User: The target is a porin family protein from Aurantiacibacter xanthus.

Target sequence: MATPASAGSVVAEANGARSEGVWGGEVGGGYQIGGYGFALRPMVGTLIYRGDDDRYRMETFSNGQSRCRDLTSGAFASDRKCDDTSFKLYGKLEASFTLPASIEIGAGGRYDGGKVRPYGLVSYPLAPALRVHGNVGEEYLALGVRASF

Starting antibody Fv, numbered sequentially along each chain: VH: EVQLQESGPSLVKPSQTLSLTCSVTGDFSSFDGWSWIRKFPGNKLEYMGYIYLPDFTLYHPSLKSRISITRDTSKNQHYLQLSSVTTEDTATYYCANLHLEYWGEGTLVTVSA VL: DIVLTQSPATLSVTPGDSVSLSCRASQSVGNKLHWYQQKSHESPRLLIKYASVLESGIPSRFSGSGSGTDFTLSINSVETEDFGMYFCQQDNRAPLTFGGGTKLEIK

Computed backbone of the complex, before any changes:
Amino acid sequence: MATPASAGSVVAEANGARSEGVWGGEVGGGYQIGGYGFALRPMVGTLIYRGDDDRYRMETFSNGQSRCRDLTSGAFASDRKCDDTSFKLYGKLEASFTLPASIEIGAGGRYDGGKVRPYGLVSYPLAPALRVHGNVGEEYLALGVRASF
Amino acid sequence: EVQLQESGPSLVKPSQTLSLTCSVTGDFSSFDGWSWIRKFPGNKLEYMGYIYLPDFTLYHPSLKSRISITRDTSKNQHYLQLSSVTTEDTATYYCANLHLEYWGEGTLVTVSA
Amino acid sequence: DIVLTQSPATLSVTPGDSVSLSCRASQSVGNKLHWYQQKSHESPRLLIKYASVLESGIPSRFSGSGSGTDFTLSINSVETEDFGMYFCQQDNRAPLTFGGGTKLEIK
């Protein structure tokens, strides 16, 4: 029966991400423990993305416009028919150090049921109790914010 | 130089909504957020919350059901609304930039029947 | 919530004395601890940011030290304009909190 060696905080994150070839948003939370510049941060969350449909697919054209296509007929369809939201749970474990300029660097692992995907991370303060962070790894990119409570 | 000035009523009745305006002048082009702080009788300071671009807000949990911080960038103004006030909300209210480097002069608000 | 406990509550000194004001956090705030001065009938004024970085325009007789949970504001050779209230403030995590203050007054 061990108590934590140092005080911790609750964290929440919201990221734009590309994971396993799928673009989406991540929303998650966890806990951060550490001291003397070191942090260990287990987190869980969900990737929210638009899933593929056998019949309807959102196409993006070179002018930046997107339209829903009915793959059965080849015609355009109501955008509502492509609005197919999916989600996939993930877990992360991050370890990091905060450097003197308040830059945080570190590494983590992300798991969503397949392989554990290692990644590097950096973060920088934006506002009180709020940091911007970026994660870069194989089959995983994320950019977003992390709030501490 | 950046200057902040609070304005609003100095007397508010219980159960009403306290509404304050912070007007900002000077070179604030580099500022990305604004805070509200209050000082109770007895010299106790409470950080109420902030608004940060793009309209992200962070409120003190004890105020979260009653507080709203908003802004109007076309008027260079930020607003505090605190609903359902009681005499315990009597305080001097300050606006400040996000990092509390620049503070307004403060305005005393008394909540009394 | 992170509670910041300042001591002493009141510190009576003669101009020319050197003093230290303490701020203790209930949990680590790293270096995200800032010091403010508030004189009578004035708004708070930032003195020290990130525990030890002197804000521009603040006299060098002010200094700050500490990290984690224990922080000190030092005033070397107190001047008559230094009397007033001193607050510490943390912004490491929400909710953001202030200490209860130390009153620096003339003996």
């Amino acid at each position: 029966m061990a108590t934590p060696a140092s005080a911790g905080s609750v964290v929440a994150e919201a990221n734009g991400a590309r994971s396993e070839g799928v673009w989406g948003g991540e929303v998650g939370g966890g806990y951060q423990i550490g001291g003397y510049g070191f942090a260990l941060r287990p987190m869980v969350g969900t990737l929210i993305y638009r899933g593929d449909d056998d019949r309807y697919r959102m196409e993006t054209f070179s002018n930046g416009q997107s339209r829903c296509r009915d793959l059965t007929s080849g015609a355009f369809a109501s955008d509502r028919k492509c609005d197919d939201t999916s989600f996939k749970l993930y877990g992360k474990l991050e370890a990091s150090f905060t450097l003197p300029a308040s830059i945080e660097i570190g590494a983590g692992g992300r798991y969503d049921g397949g392989k554990v995907r290692p990644y590097g991370l950096v973060s920088y303060p934006l506002a009180p109790a709020l940091r911007v962070h970026g994660n870069v790894g194989e089959e995983y990119l994320a950019l977003g914010v992390r709030a501490s409570f | 130089e950046v200057q902040l000035q609070e304005s609003g009523p100095s007397l508010v009745k219980p159960s009403q909504t306290l509404s304050l305006t912070c007007s900002v002048t000077g070179d604030f082009s580099s500022f990305d957020g604004w805070s509200w702080i209050r000082k109770f009788p007895g010299n106790k300071l409470e950080y109420m919350g902030y608004i940060y671009l793009p309209d992200f807000t962070l409120y003190h949990p004890s105020l979260k059901s009653r507080i709203s911080i908003t802004r109007d960038t076309s008027k260079n103004q930020h607003y505090l609304q605190l609903s359902s006030v009681t005499t315990e909300d009597t305080a001097t209210y300050y606006c400040a930039n996000l990092h509390l480097e620049y503070w307004g002069e403060g305005t005393l608000v008394t909540v009394s029947a | 919530d992170i509670v910041l406990t300042q001591s002493p509550a009141t510190l009576s000194v003669t101009p020319g004395d050197s003093v230290s004001l303490s701020c203790r956090a209930s949990q680590s705030v790293g270096n995200k601890l800032h010091w403010y001065q508030q004189k009578s009938h004035e708004s708070p004024r930032l003195l020290i940011k990130y525990a030890s970085v002197l804000e521009s325009g603040i006299p060098s007789r002010f200094s700050g030290s500490g990290s984690g949970t224990d922080f000190t504001l030092s005033i070397n050779s107190v001047e008559t304009e230094d009397f007033g209230m001193y607050f510490c403030q943390q912004d490491n995590r929400a909710p953001l909190t202030f200490g209860g203050g130390t009153k620096l007054e003339i003996k």

Model: Every structure and outcome discussed here is a model's prediction rather than a measurement.

User: The first mutant has heavy Y52A and light R93D. Tyr52 rests on target Leu126, Ala127 and Leu130, while Arg93 lies against target Ser9, Ser148 and Phe149 and hydrogen-bonds to Gly8's backbone. I'm worried these might wreck binding. Should I be?

Model: Yes, predicted binding is far worse, with no reliable pose. Both mutations shorten side chains that cover target surface, and one reverses a charge, so either could be responsible. The starting design remains the parent.

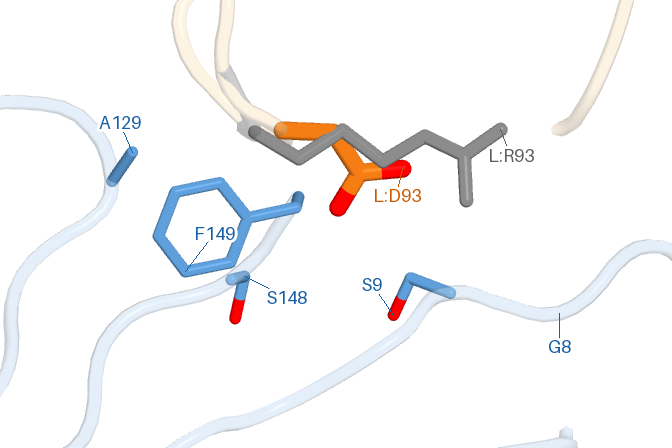
Light R93D overlaid on the parent's pose near target Gly8, Ser9, Ser148 and Phe149, with the old side chain gray, the new one orange and the target blue. In every panel, a dashed line is a polar contact in that particular model; the text follows the consensus of the predictions, so the two can differ.

User: Heavy Asp32 makes no consistent contact, and heavy Phe56 touches target Leu130. Are D32K and F56Y together a neutral change?

Model: No, they're predicted to be very detrimental, and the complex becomes uncertain. The added hydroxyl may suit leucine poorly, or the charge reversal may disturb CDR-H1.

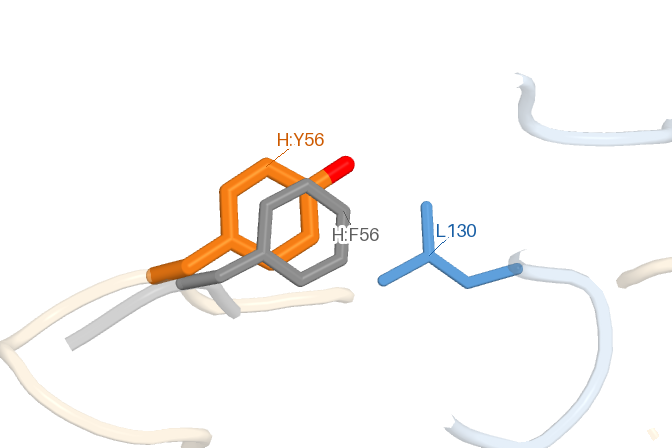
Heavy F56Y overlaid on the parent's pose beside target Leu130.

User: Take heavy Y50S and Y52F with light K32E and N92K. Heavy Tyr50 covers target Ala127 and Pro128 and hydrogen-bonds to the proline's backbone. Light Lys32 sits near target Arg131, and light Asn92 grazes target Ala129 and Ser148. Improvement or liability?

Model: A large predicted liability, without a dependable pose. Glutamate ought to suit the target's arginine, but any benefit may be swamped by losing Tyr50's ring and hydrogen bond.

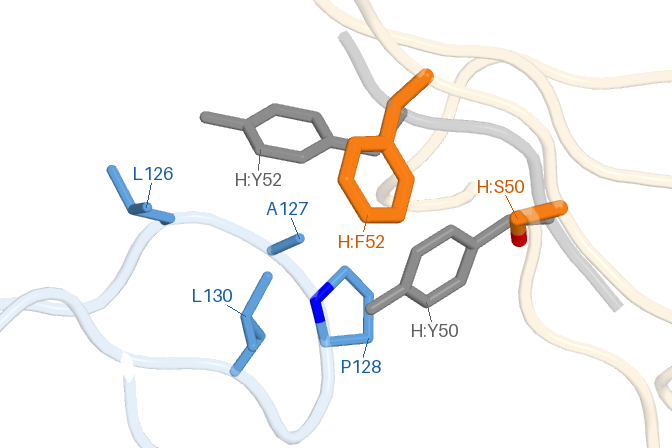
Heavy Y52F and Y50S overlaid on the parent's pose near target Leu126, Ala127, Pro128 and Leu130.

User: Heavy Leu98 also contacts target Ala127 and Pro128. With heavy Y52F and L98F, would the antibody hold on more firmly?

Model: No, less firmly in the prediction, and its placement is unclear. A ring at heavy 98 may crowd the proline, though the pair doesn't isolate that.

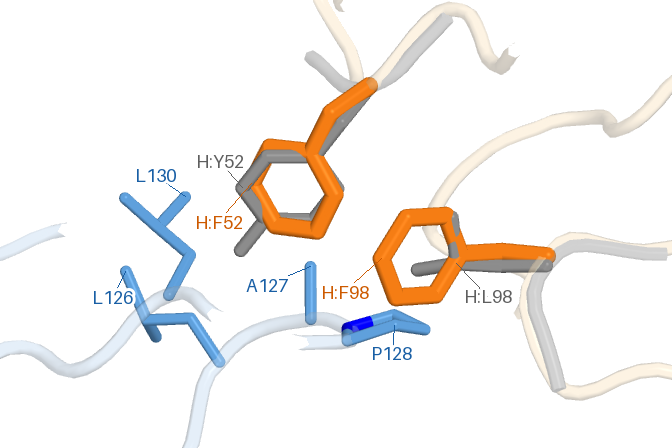
Heavy Y52F and L98F overlaid on the parent's pose near target Leu126, Ala127, Pro128 and Leu130.

User: Is binding impaired by heavy Y52F with light K32H, which replaces the lysine near target Arg131?

Model: Not at all; it's predicted to be enhanced, and this becomes the parent. Phe52 keeps the tyrosine's hydrophobic contacts. His32 hydrogen-bonds to target Ser102 and Arg131 and nestles against Ser102 and Pro125, while light Arg93 gains a bond to target Phe149's backbone. Trading charge repulsion for hydrogen bonds plausibly explains the gain. Phe52's tolerance here also points to L98F as the previous mutant's problem.

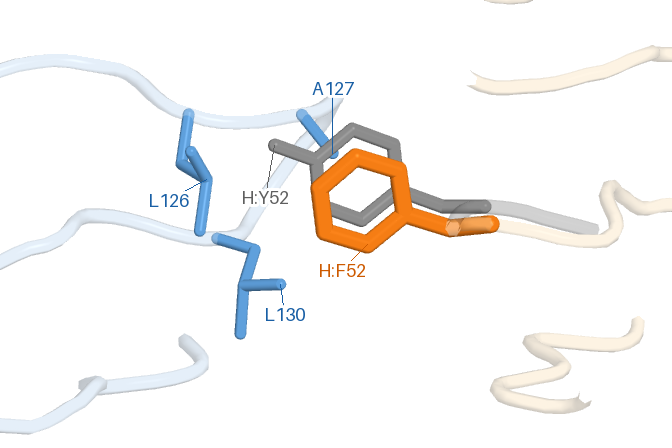
Heavy Y52F beside target Leu126, Ala127 and Leu130.

User: Heavy Y50M, F52L, F56Y and L98Y all replace residues lining the target's Leu126 to Leu130 stretch. Should I worry?

Model: Yes, binding is predicted to worsen greatly, and no trustworthy pose emerges. Losing two rings while enlarging two other side chains probably spoils the fit around this nonpolar stretch.

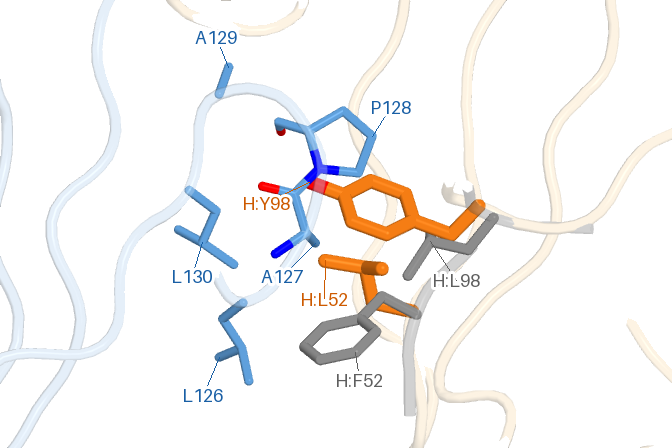
Heavy F52L and L98Y overlaid on the parent's pose along target Leu126 to Leu130.

User: Light Asn31 only brushes target Leu99, Ala101 and Ser102, while light Arg93 bonds to the target backbone at Gly8 and Phe149. Is N31F with R93F neutral?

Model: Yes, about neutral in the prediction, so the parent stays. Phe31 just reaches target Pro100. Phe93 still covers target Ser9, Ser148 and Phe149, although arginine's hydrogen bonds go, as does light His32's bond to target Arg131. Covering that surface may matter more than carrying a charge.

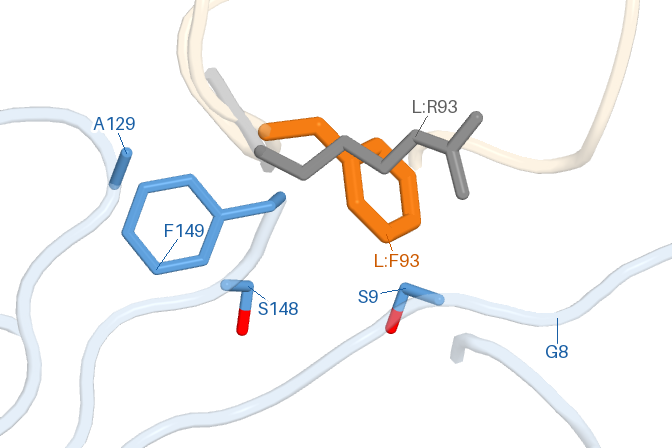
Light R93F near target Gly8, Ser9, Ser148 and Phe149.

User: Consider heavy L98Q with light S28A, Y50S and A94R. Leu98 meets target Ala127 and Pro128. Ser28 skims target Gly35 and Tyr36, and light Tyr50 skims Ser102 and Pro125. Ala94 touches target Phe149 and pairs backbones with Ser148. Help or harm?

Model: Severe predicted harm, with no credible pose. Arginine may be too bulky where the backbones meet, and glutamine too polar beside Pro128, but no single cause is clear.

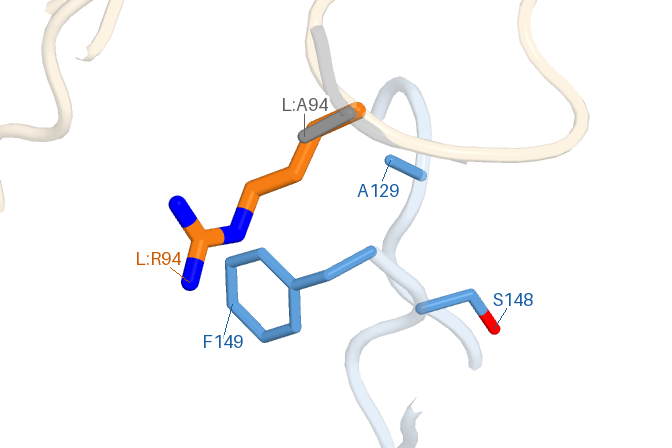
Light A94R overlaid on the parent's pose near target Ala129, Ser148 and Phe149.

User: Would heavy S30G and L98V with light N31D and N92D give a firmer hold? Ser30 has no lasting contact, both asparagines touch only lightly, and Leu98 sits on target Ala127 and Pro128.

Model: No, the predicted hold is about as firm as before, and none is kept. Val98 retains target Pro128, Gly30 stays off the target, and both aspartates remain marginal. Light Arg93 loses its bond to target Phe149. Little new contact forms, which probably explains the tie.

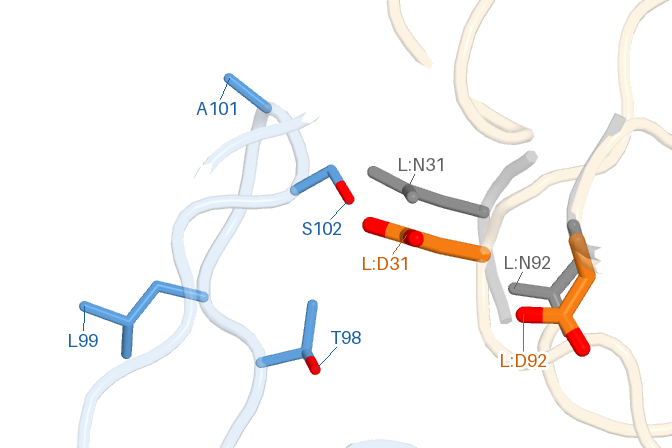
Light N31D and N92D, with target Thr98, Leu99, Ala101 and Ser102.

User: Light Leu96 also leans on target Pro128. Is binding impaired by light L96I together with heavy L98V?

Model: No, it's predicted to improve, making this the new parent. Both new residues contact target Pro128, and Val98 gives up Ala127. These contacts don't explain the gain, though beta-branched side chains might fit the proline more snugly.

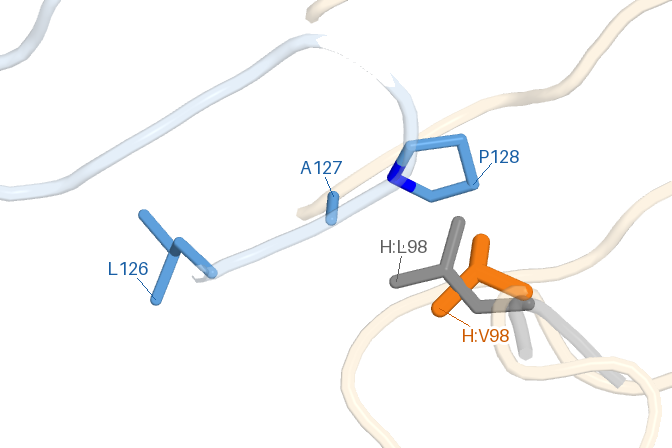
Heavy L98V near target Leu126, Ala127 and Pro128.

User: Light Tyr50 now presses on target Ser102 and Pro125. Light Asp91 touches target Pro128 and shares a backbone hydrogen bond with Ala129. Could Y50K with D91N wreck binding?

Model: Yes, predicted binding is much worse, and the antibody sits differently. Lys50 has no steady partner, and Asn91 makes a backbone hydrogen bond with target Thr72 instead. Both mutations add net positive charge, perhaps unwelcome around target Arg131, and the tyrosine's packing is lost.

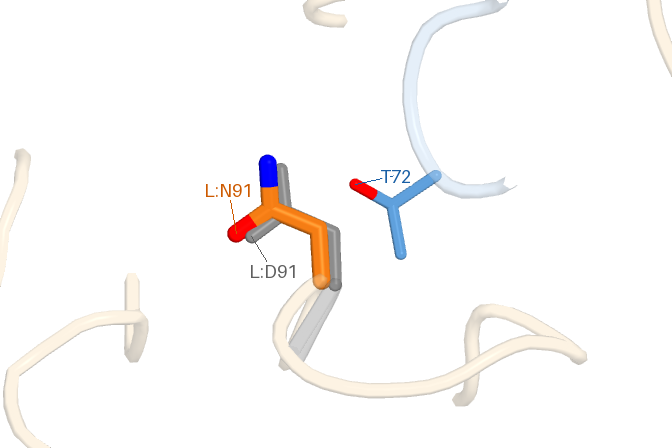
Light D91N near target Thr72, with the parent laid onto the mutant's pose.

User: Heavy Leu58 grazes target Pro128, Ala129 and Phe149, and light Arg93 contacts Gly8, Ser9, Ser148 and Phe149. Is heavy L58R with light R93K neutral?

Model: No, it's strongly detrimental in the prediction, leaving the pose unresolved. Arg58 may bring charge to a nonpolar spot, or lysine may lack the flat face that arginine and phenylalanine share.

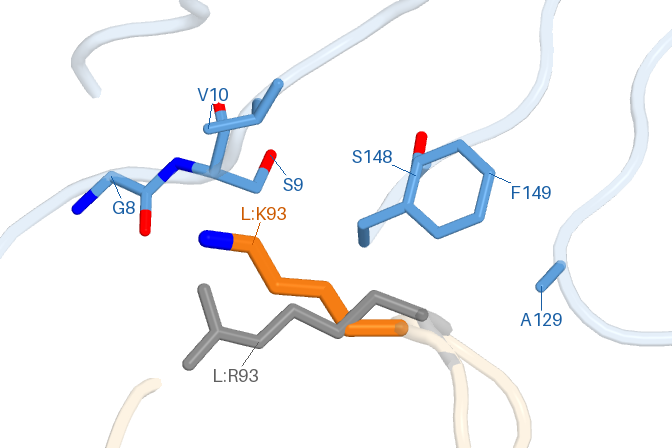
Light R93K overlaid on the parent's pose near target Gly8, Ser9, Ser148 and Phe149.

User: Heavy Tyr50 and light Ile96 both contact target Pro128. Does heavy Y50L with light I96Y improve binding, or is it a liability?

Model: It's a major predicted liability, with no convincing pose. Leucine cannot make Tyr50's hydrogen bond, and a ring at light 96 may crowd the proline.

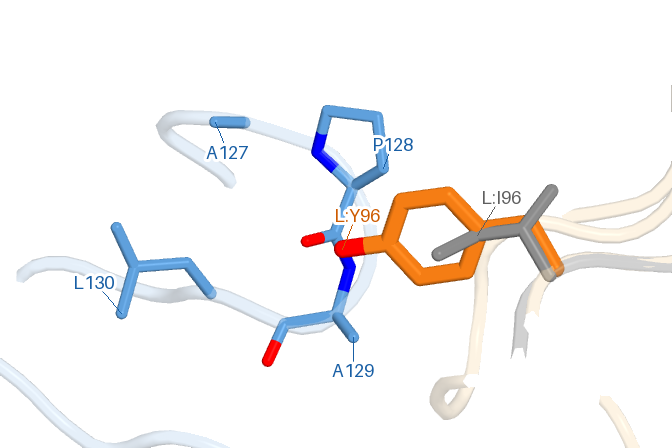
Light I96Y overlaid on the parent's pose along target Ala127 to Leu130.

User: Would light S28A, G30D, N31D and N92Y tighten the hold? Ser28 brushes target Gly35 and Tyr36, Gly30 brushes Tyr36, and Asn92 brushes Ala129 and Ser148. Asn31 now bonds to target Pro100's backbone.

Model: Yes, the predicted hold is firmer, and all four enter the parent. Ala28 settles against target Gly35 and Tyr36. Asp30 hydrogen-bonds to target Thr98 and the backbones of Gly35 and Gly37. Asp31 bonds to target Ser102's side chain and backbone, and Tyr92 to target Gln32. Light Val53 and Thr69 also reach target Ala101 and Tyr36, respectively.

The interface probably benefits from widening onto these loops. N31D appeared earlier in a neutral mutant, so its contribution may depend on its neighbors.

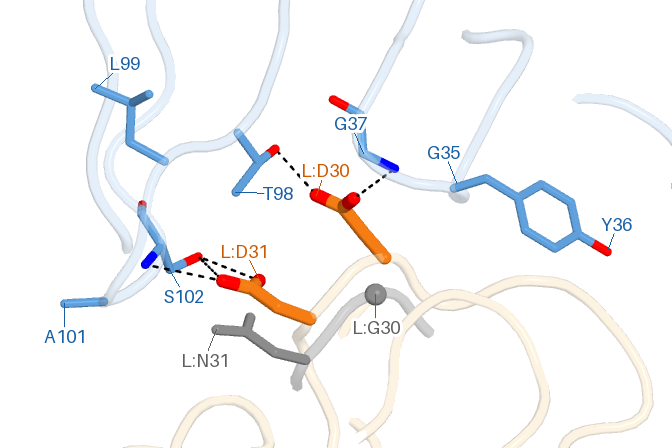
Light N31D and G30D near target Gly35, Tyr36, Gly37, Thr98 and Ser102.

User: Is binding impaired by heavy Y50I with light Y92R? Those tyrosines hydrogen-bond to target Pro128 and Gln32, respectively.

Model: Yes, heavily impaired in the prediction, with no reliable placement. Every mutant replacing heavy Tyr50 fares badly, suggesting it is an anchor, though it never changes alone.

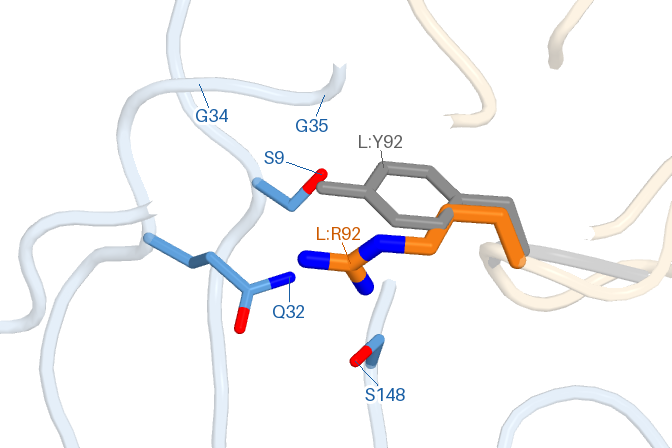
Light Y92R overlaid on the parent's pose near target Ser9, Gln32, Gly35 and Ser148.

User: Which design is best overall, and what does this target want?

Model: The current parent, which carries heavy Y52F and L98V with light S28A, G30D, N31D, K32H, N92Y and L96I. Its predicted binding is far better than the starting design's, and its interface is modelled with confidence.

Final sequence: VH: EVQLQESGPSLVKPSQTLSLTCSVTGDFSSFDGWSWIRKFPGNKLEYMGYIFLPDFTLYHPSLKSRISITRDTSKNQHYLQLSSVTTEDTATYYCANVHLEYWGEGTLVTVSA VL: DIVLTQSPATLSVTPGDSVSLSCRASQAVDDHLHWYQQKSHESPRLLIKYASVLESGIPSRFSGSGSGTDFTLSINSVETEDFGMYFCQQDYRAPITFGGGTKLEIK

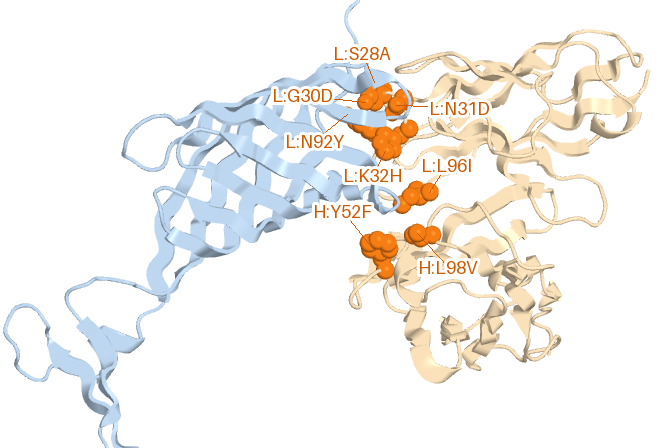
The final complex, with the target pale blue, the antibody pale orange and the changed side chains as orange spheres.

The predictions favor a close hydrophobic fit around target Leu126 to Leu130: tyrosine at heavy 50, an aromatic ring at heavy 52, and compact branched residues at heavy 98 and light 96. They favor keeping light Asp91 and Ala94, whose backbones bond to the target, light Tyr50 against target Pro125, and a broad side chain at light 93 over target Ser148 and Phe149.

Around that core, they favor hydrogen-bonding partners: histidine at light 32 for target Arg131, aspartates at light 30 and 31 for target Thr98, Ser102 and nearby backbone, and tyrosine at light 92 for target Gln32. Small Ala28 on the light chain fits against target Gly35 and Tyr36.

They disfavor replacing heavy Tyr50, crowding target Pro128 with larger rings, and introducing lysine or arginine around the interface, although each warning rests on mutants with several changes.